User: The target is a LysR-type helix-turn-helix domain-containing protein from Eubacteriales, possibly just one domain of it.

Target sequence: MTIQQIQYFLMAAEKMSFTETAKVMYVSQPAVSRQISLLEEEIGLELFRRNKSTLQLTGAGERLVAFFSKTFQEYREIRNELKTDAHKLSGVVTLGSTAVG

The starting design is a 69-residue minibinder: MRRRRRGRREERARRRLIIIAAKLVIKFLDQLIEQERELNPGEGGEIVERLEKLKEELKAIKEAAAAAA

Here is the predicted structure of the unmutated complex.
């Protein structure tokens, strides 16, 4: 299990589309699908049901989304509360890139 | 008195899913903590400490689900 596989899983759960996930993550759709399938094989549970033109979370998928989403949200809150130099640098980078408008 | 084997089997399956989910999130936290330590060796200590606490909470949830089985 890798951080990348979890990131693909969470993005796919948000977009409900492997194609949109691939676009956001700057990879091919087969790469997204393969990484999610490898995660499913490792845990021994299906996380998505792949209907013809739709993508659905399974019950296991919904549970994992809830756990990982809460964990990620708490991580973001911790970093925001600490107001680290990384937070300041992130803000400066945003202003220096395209925020001039 | 009739036994509700269906309810107990569903509860056991639910607890197994909680254990699996907690284990996966703990593994993710370990990787995130490692990444934070590399990016911020001196400054990342507080973030790492708080992530370790979250990991311990998930371990407690996992252990409680396992003990109830």
């Amino acid at each position: 299990m890798t951080i990348q596989q979890i990131q693909y899983f969470l993005m796919a759960a948000e977009k409900m589309s492997f194609t949109e996930t691939a676009k956001v993550m700057y990879v091919s759709q087969p790469a997204v699908s393969r990484q999610i399938s490898l995660l499913e094989e490792e845990i021994g549970l299906e996380l998505f049901r792949r209907n013809k033109s739709t993508l659905q979370l399974t019950g296991a998928g919904e549970r994992l989304v809830a756990f990982f989403s809460k964990t990620f949200q708490e991580y973001r809150e911790i970093r925001n509360e600490l107001k680290t130099d990384a937070h300041k640098l992130s803000g400066v980078v945003t202003l220096g890139s395209t925020a001039v408008g | 008195m009739r036994r509700r084997r269906r309810g107990r089997r569903e509860e056991r399956a639910r607890r197994r899913l909680i254990i699996i989910a907690a284990k996966l999130v703990i593994k993710f936290l370990d990787q995130l903590i490692e990444q934070e330590r590399e990016l911020n060796p001196g400054e990342g200590g507080e973030i790492v400490e708080r992530l370790e606490k979250l990991k311990e909470e998930l371990k407690a949830i996992k252990e409680a689900a396992a003990a109830a089985a």

Where is the site?

Model: It is mostly helical, covering the target's N-terminus from Met1 to Ile6, a patch around Glu42, Ile43 and Leu45, and the stretch from Gly59 to Leu82. All structures here are models, so every effect on binding is a prediction rather than a measurement. Each round alters the parent sequence, meaning the best design so far.

User: If Glu36Phe + Arg50Val goes into the binder, is the complex more or less stable?

Model: Less stable, by prediction. Hydrophobic side chains replace a charge on each of the binder's two helices. Neither the start nor the variant docks convincingly, so contacts cannot explain the difference. The start remains the parent sequence.

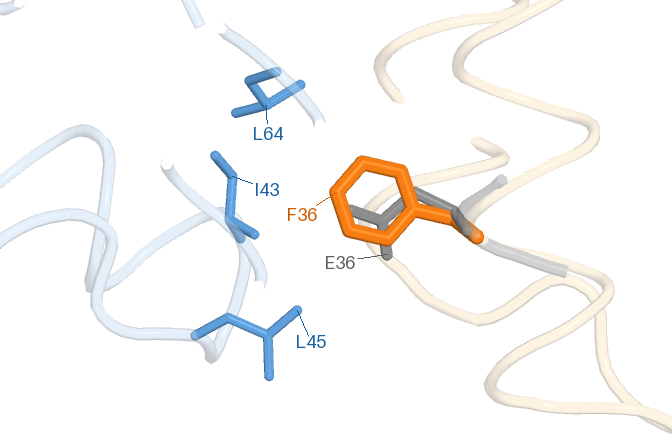
Glu36Phe near target Ile43, Leu45 and Leu64, with the old binder laid onto the new pose, the old side chain gray, the new one orange and target residues blue. Here and below, any dashes link polar atoms that lie close in one sampled model; the description keeps to bonds found in a majority of the models.

User: What's the verdict on Phe28Leu?

Model: Very favourable: predicted binding improves greatly. The binder now has a credible pose, with Leu28 on its first helix nestled among target Ile6, Phe68, Thr71 and Phe72. Leucine probably fits this hydrophobic pocket better than a bulky, rigid ring does. This becomes the parent sequence.

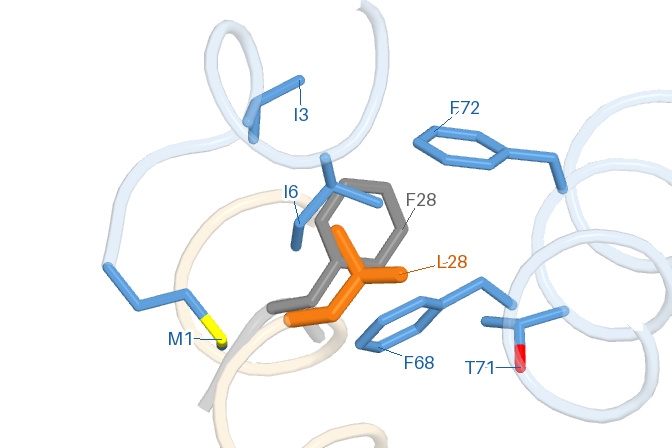
Phe28Leu with target Ile6, Phe68, Thr71 and Phe72.

User: Tell me whether Leu24Tyr + Gln31Leu gains or loses affinity.

Model: It gains predicted affinity. On the first helix, Tyr24 keeps leucine's contacts with target Met1, Ile43 and Phe68, gives up Leu64, and hydrogen bonds to the Glu42 backbone. Leu31 trades glutamine's backbone hydrogen bonds to target Met1 and Ile3 for packing against Met1, Thr2 and Ile3. Either substitution could be responsible, and both carry forward.

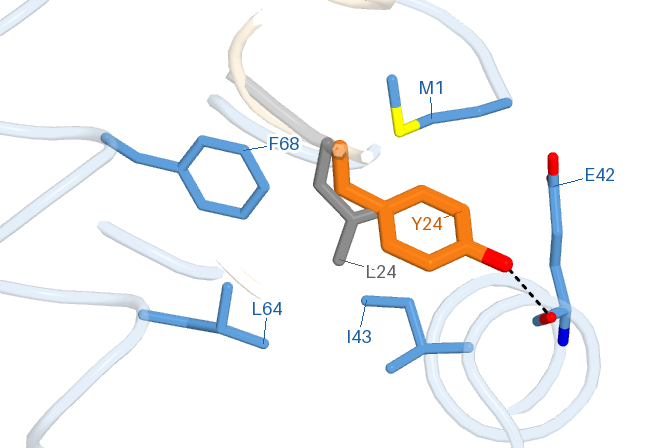
Leu24Tyr with target Met1, Glu42, Ile43, Leu64 and Phe68.

User: True or false: Val25Trp + Ile47Gln would cost the binder some binding.

Model: True, predicted binding falls sharply, and no reliable pose remains. In the parent sequence, Val25 lies against target Phe67, Phe68 and Thr71, while Ile47 on the second helix meets target Ile78, Arg79 and Leu82. Tryptophan may be too large, glutamine too polar, or both. The pair is dropped.

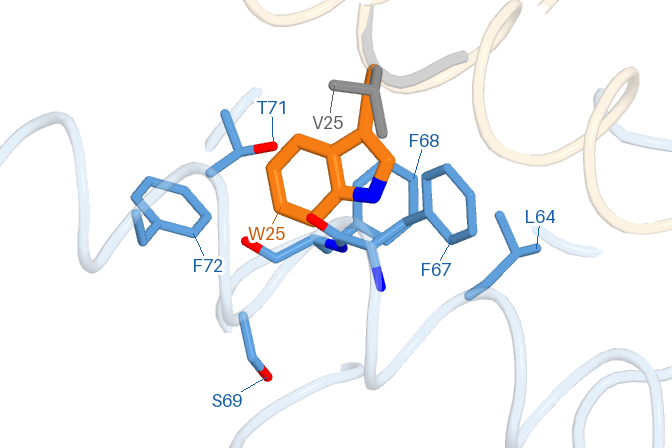
Val25Trp laid onto the earlier pose, beside target Phe67, Phe68 and Thr71.

User: Should Ile47Leu bind worse than the parent sequence?

Model: Yes, it is predicted to bind worse. Leucine still reaches target Ile78 and Arg79 but exchanges Leu82 for Tyr75, and binder Gln35 loses its hydrogen bond to that tyrosine. Side-chain shape seems to matter here as well as hydrophobicity, so Ile47 stays.

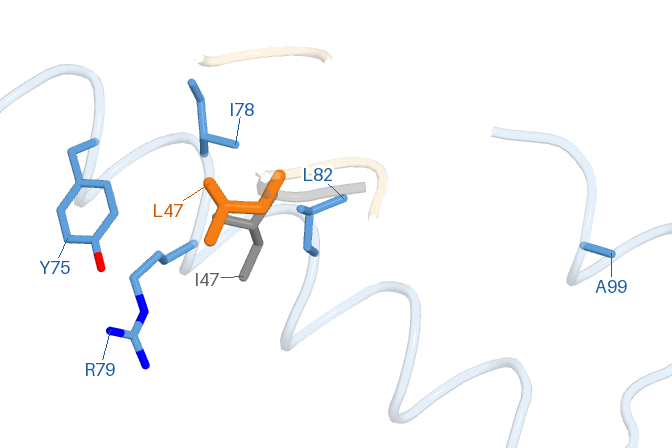
Ile47Leu with target Tyr75, Ile78, Arg79 and Leu82.

User: Would Ile47Thr + Leu58Ile make the complex more or less stable?

Model: Less stable in the model. The smaller, more polar Thr47 retains only target Ile78 of its three partners. Further along the second helix, Ile58 loses leucine's contact with target Phe67. Both thin out the packing, so the loss cannot be assigned to one, and neither is kept.

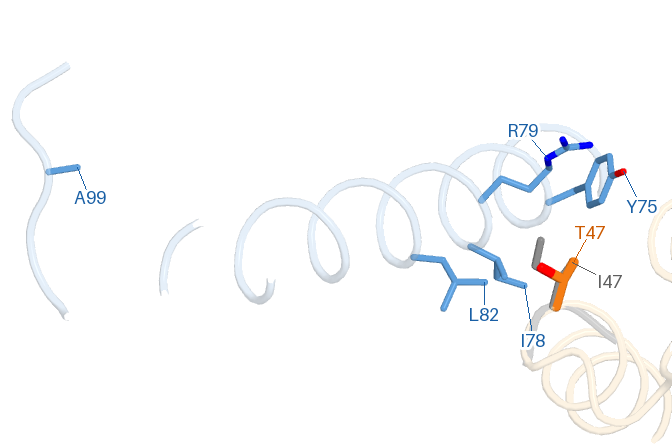
Ile47Thr with target Ile78, Arg79 and Leu82.

User: What's the verdict on Ala21Ser + Lys27Met?

Model: Very unfavourable, with much weaker predicted binding. On the first helix, Ser21 adds target Arg63 and Leu64 to alanine's contact with Phe67, but brings a hydroxyl into largely nonpolar surroundings. Met27 still touches target Met1 but cannot form lysine's salt bridge with Glu42. Either could hurt, and the pair is rejected.

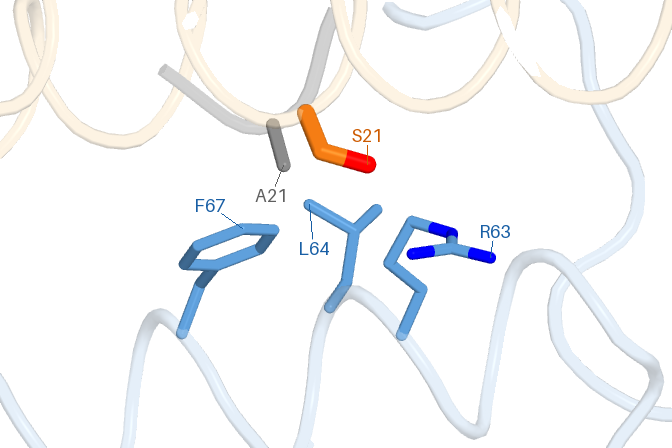
Ala21Ser with target Arg63, Leu64 and Phe67.

User: Does Leu28Glu + Leu29Ser gain or lose affinity?

Model: It loses much of its predicted affinity and no longer docks reliably. Binder Leu28 fills the pocket lined by target Ile6, Phe68, Thr71 and Phe72, and Leu29 rests on Thr71. Burying a charge in that pocket is probably costly, though the serine may contribute too. Both leucines stay.

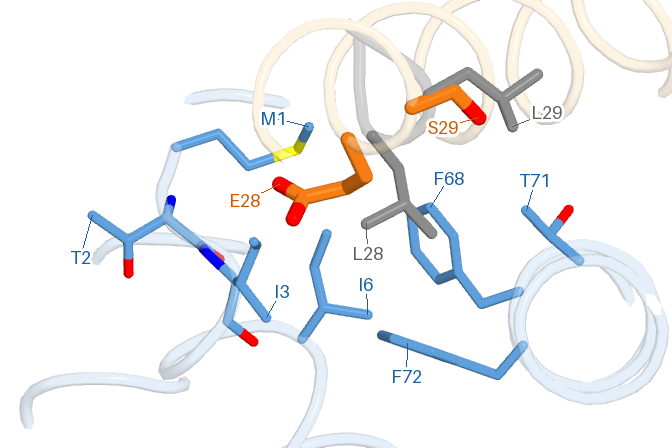
Leu28Glu + Leu29Ser laid onto the earlier pose, with target Ile6, Phe68, Thr71 and Phe72.

User: True or false: Glu46Arg + Leu51Ile would weaken binding.

Model: False; predicted binding is retained. On the second helix, position 46 touches target Leu82 with either charge, and position 51 meets target Tyr75 with either isomer. With no clear gain, the parent sequence stands.

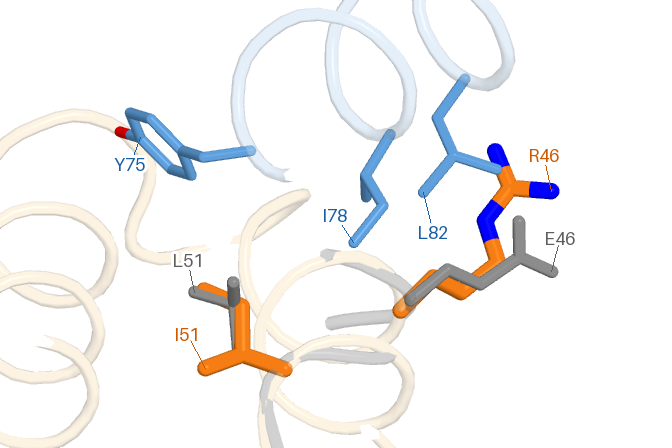
Glu46Arg + Leu51Ile with target Tyr75, Ile78 and Leu82.

User: Should we expect Tyr24Glu + Asn40Gly to bind worse than the parent sequence?

Model: No, it should bind about the same. Glu24 loses tyrosine's contacts with target Met1 and Glu42, hydrogen bond included, but keeps Ile43 and Phe68 and picks up Leu64. Position 40, in the binder's loop, has no lasting target contact either way. The tyrosine's hydrogen bond looks dispensable, but neither substitution is adopted.

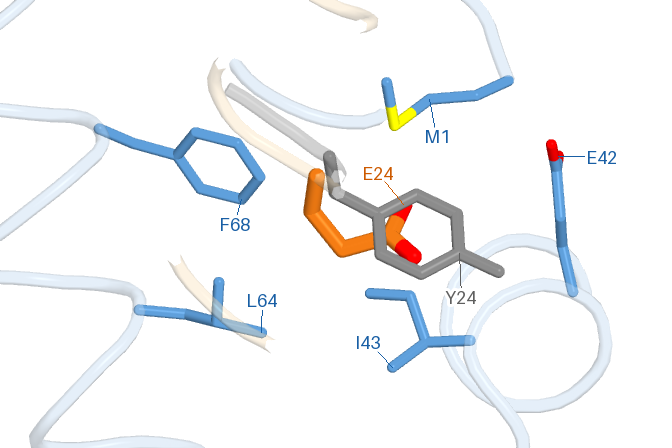
Tyr24Glu with target Met1, Glu42, Ile43, Leu64 and Phe68.

User: With Arg14Ala in the binder, is the complex more or less stable?

Model: About equally stable, as modelled. Arg14, on the first helix, sits near the like charge of target Arg63, which alanine only grazes. Any relief from repulsion may be small, or offset by binder Glu46 leaving target Leu82. Arg14 stays.

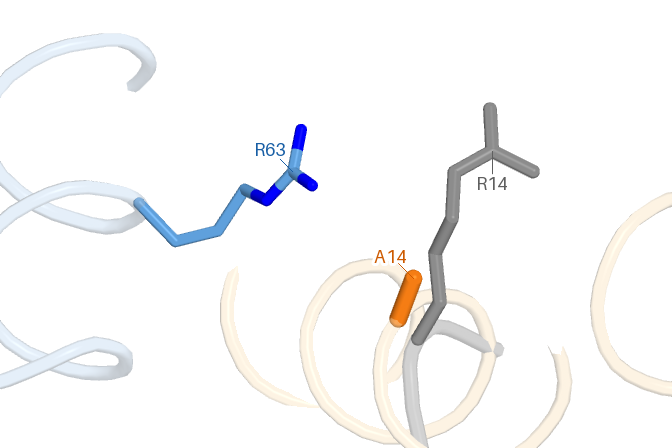
Arg14Ala with target Arg63.

User: What's the verdict on Lys27Met alone?

Model: Strongly unfavourable: predicted binding is far weaker. The contact with target Met1 survives, but the salt bridge to Glu42 goes, suggesting that a positive charge is valuable beside this acidic residue. This substitution could account for the earlier loss with Ala21Ser, leaving serine's own effect unknown. Lys27 stays.

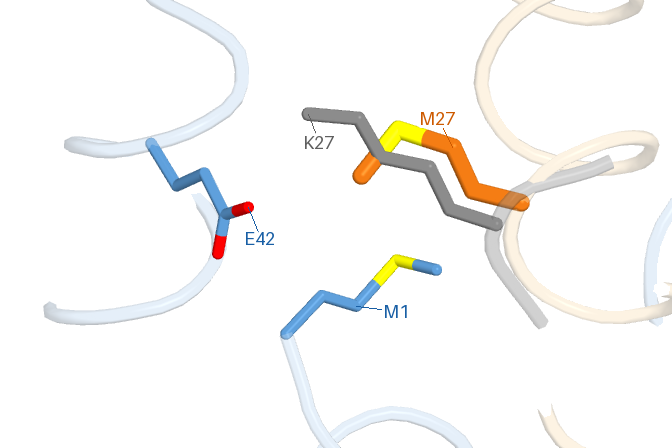
Lys27Met with target Met1 and Glu42.

User: Tell me whether Leu17Phe gains or loses affinity.

Model: Neither; predicted affinity is essentially unchanged. From the first helix, leucine touches only target Ala60, whereas phenylalanine also reaches Leu45, Arg63, Leu64 and Phe67. Binder Arg14 moves away from target Arg63, but binder Leu58 loses target Phe67, so gains and losses may cancel. Leu17 is retained.

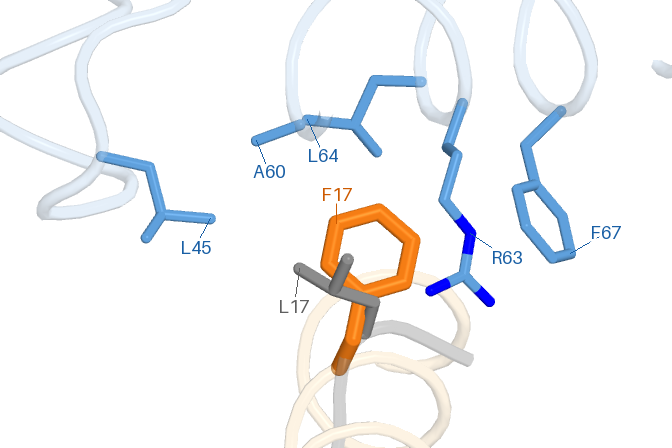
Leu17Phe with target Leu45, Ala60, Arg63, Leu64 and Phe67.

User: True or false: Ala21Arg + Ala22Val would cost some binding.

Model: True, and the predicted loss is large. Arg21 spreads from target Phe67 to Leu64 and Arg63, placing two positive charges together. Val22 loses alanine's faint touch on target Phe67, while binder Leu17 and Leu58 lose their target contacts. Repulsion and crowding are plausible causes, though neither substitution is isolated. Both alanines stay.

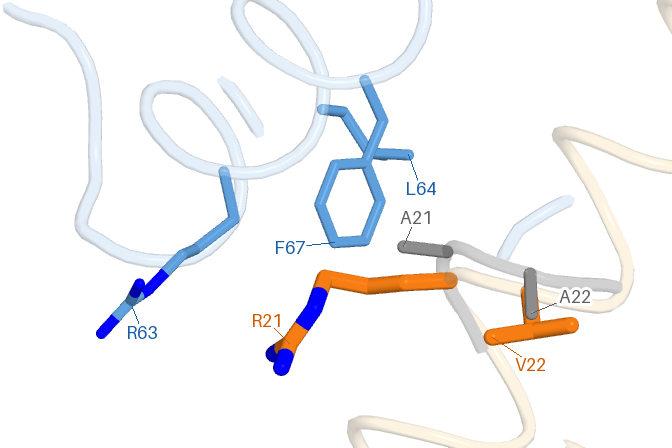
Ala21Arg + Ala22Val with target Arg63, Leu64 and Phe67.

User: Should Glu36Leu bind worse than the parent sequence?

Model: Yes, far worse by prediction, with no dependable pose. Glu36, late in the first helix, packs against and hydrogen bonds to target Tyr75 and forms a salt bridge with Arg79. Leucine can make neither polar interaction, which likely removes an anchor. Glu36 stays.

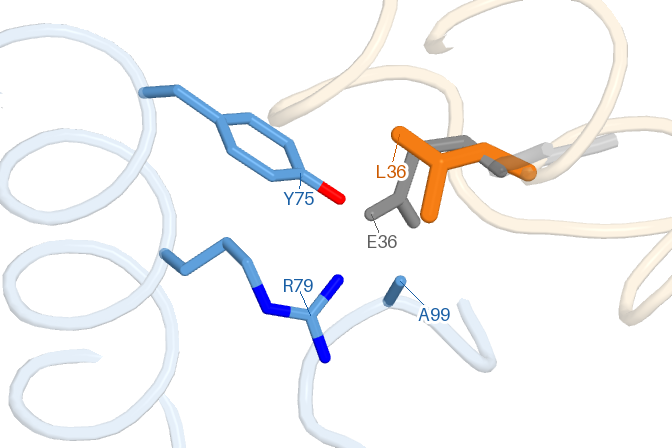
Glu36Leu laid onto the earlier pose, with target Tyr75 and Arg79.

User: Would Leu31Met leave the complex more or less stable?

Model: About equally stable in the prediction. Methionine covers target Met1, Thr2 and Ile3 just as leucine does, although binder Ile47 slips off target Arg79. Either hydrophobic chain appears to suit the target's N-terminus, and the parent sequence keeps Leu31.

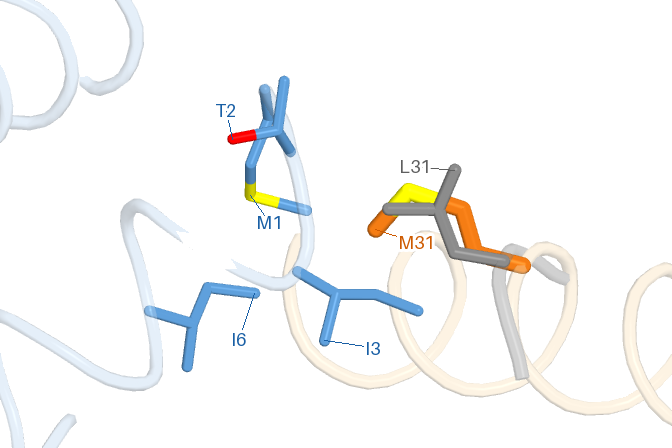
Leu31Met with target Met1, Thr2, Ile3 and Ile6.

User: What's the verdict on Val25Ile?

Model: Unfavourable, with weaker predicted binding. Isoleucine meets the same target residues, Phe67, Phe68 and Thr71. Elsewhere, binder Leu17 gains target Arg63 and binder Leu58 loses target Phe67. The extra carbon may nudge the helices in a tight spot, so the substitution is dropped.

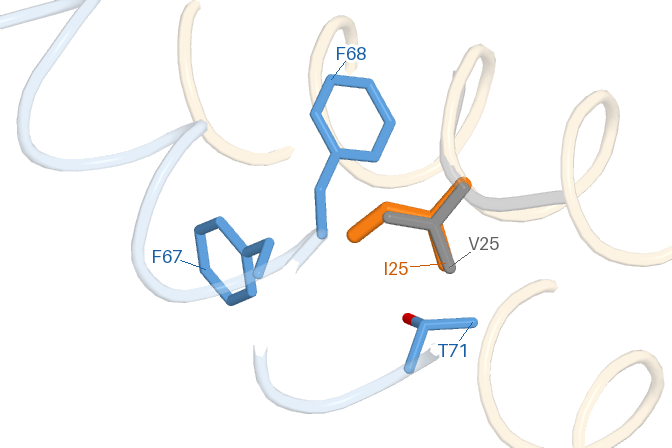
Val25Ile with target Phe67, Phe68 and Thr71.

User: Does Val25Asn + Leu58Phe gain or lose affinity?

Model: It gains affinity in the model, and both substitutions are kept. Asn25 still lies against target Phe67 and Phe68 and now hydrogen bonds to Thr71, while Phe58 replaces leucine's contact with Phe67 with an aromatic one. Either may drive the gain. The interface also shifts: binder Leu17 reaches target Gly59, and binder Ile18 and Ala21 reach target Arg63. Binder Tyr24 leaves target Met1, binder Ile47 leaves target Arg79, and binder Lys27 loses its salt bridge, so that bridge is not essential in every setting.

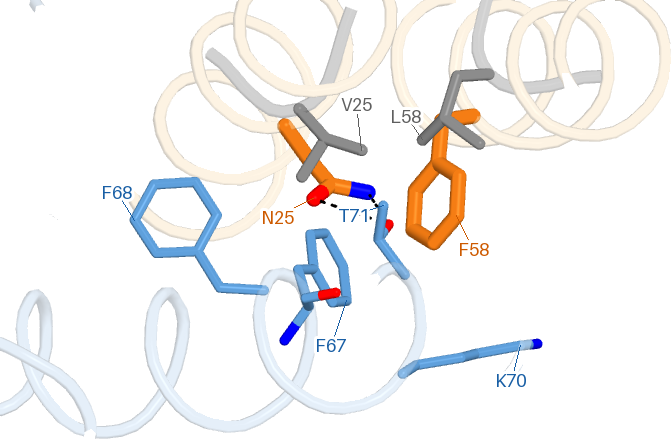
Val25Asn + Leu58Phe with target Phe67, Phe68, Lys70 and Thr71.

User: Which design is best overall, and what does this target want?

Model: The best carries Leu24Tyr + Val25Asn + Phe28Leu + Gln31Leu + Leu58Phe. It has a confidently modelled interface and is predicted to bind far better than the start.

Final sequence: MRRRRRGRREERARRRLIIIAAKYNIKLLDLLIEQERELNPGEGGEIVERLEKLKEEFKAIKEAAAAAA

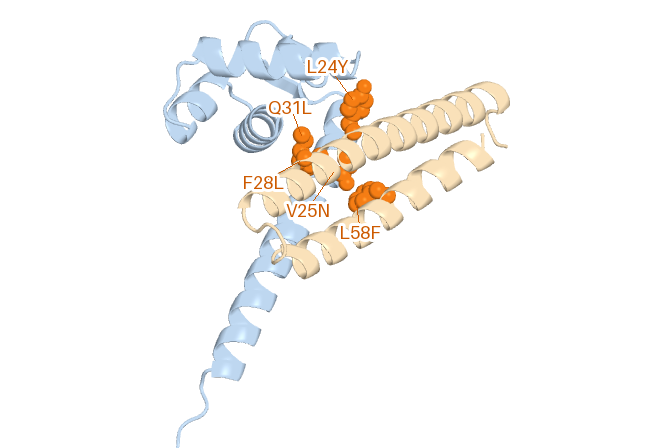
The final complex, with the target pale blue, the binder pale orange and side chains that differ from the start as orange spheres.

The predictions favour a mostly hydrophobic first helix centred on Leu28, in the pocket formed by target Ile6, Phe68, Thr71 and Phe72. They favour leucine or methionine at binder position 31, against the target's N-terminus, and a compact residue at 25, with Asn25 and Phe58 succeeding as a pair around target Phe67. On the second helix, isoleucine suits position 47, beside target Ile78 and Leu82.

Two charges also appear important: binder Glu36, facing target Tyr75 and Arg79, and binder Lys27 near the target's Met1 and Glu42, although the contacts only partly explain the lysine's value. Binder positions 14, 17, 24, 46 and 51 tolerate the alternatives tried.

The predictions argue against hydrophobic replacements for those two charges, phenylalanine at 28, extra bulk at 25 and leucine at 47. On the weaker evidence of paired substitutions, they also disfavour a charge at 28, polar residues at 47, and arginine at 21 beside target Arg63.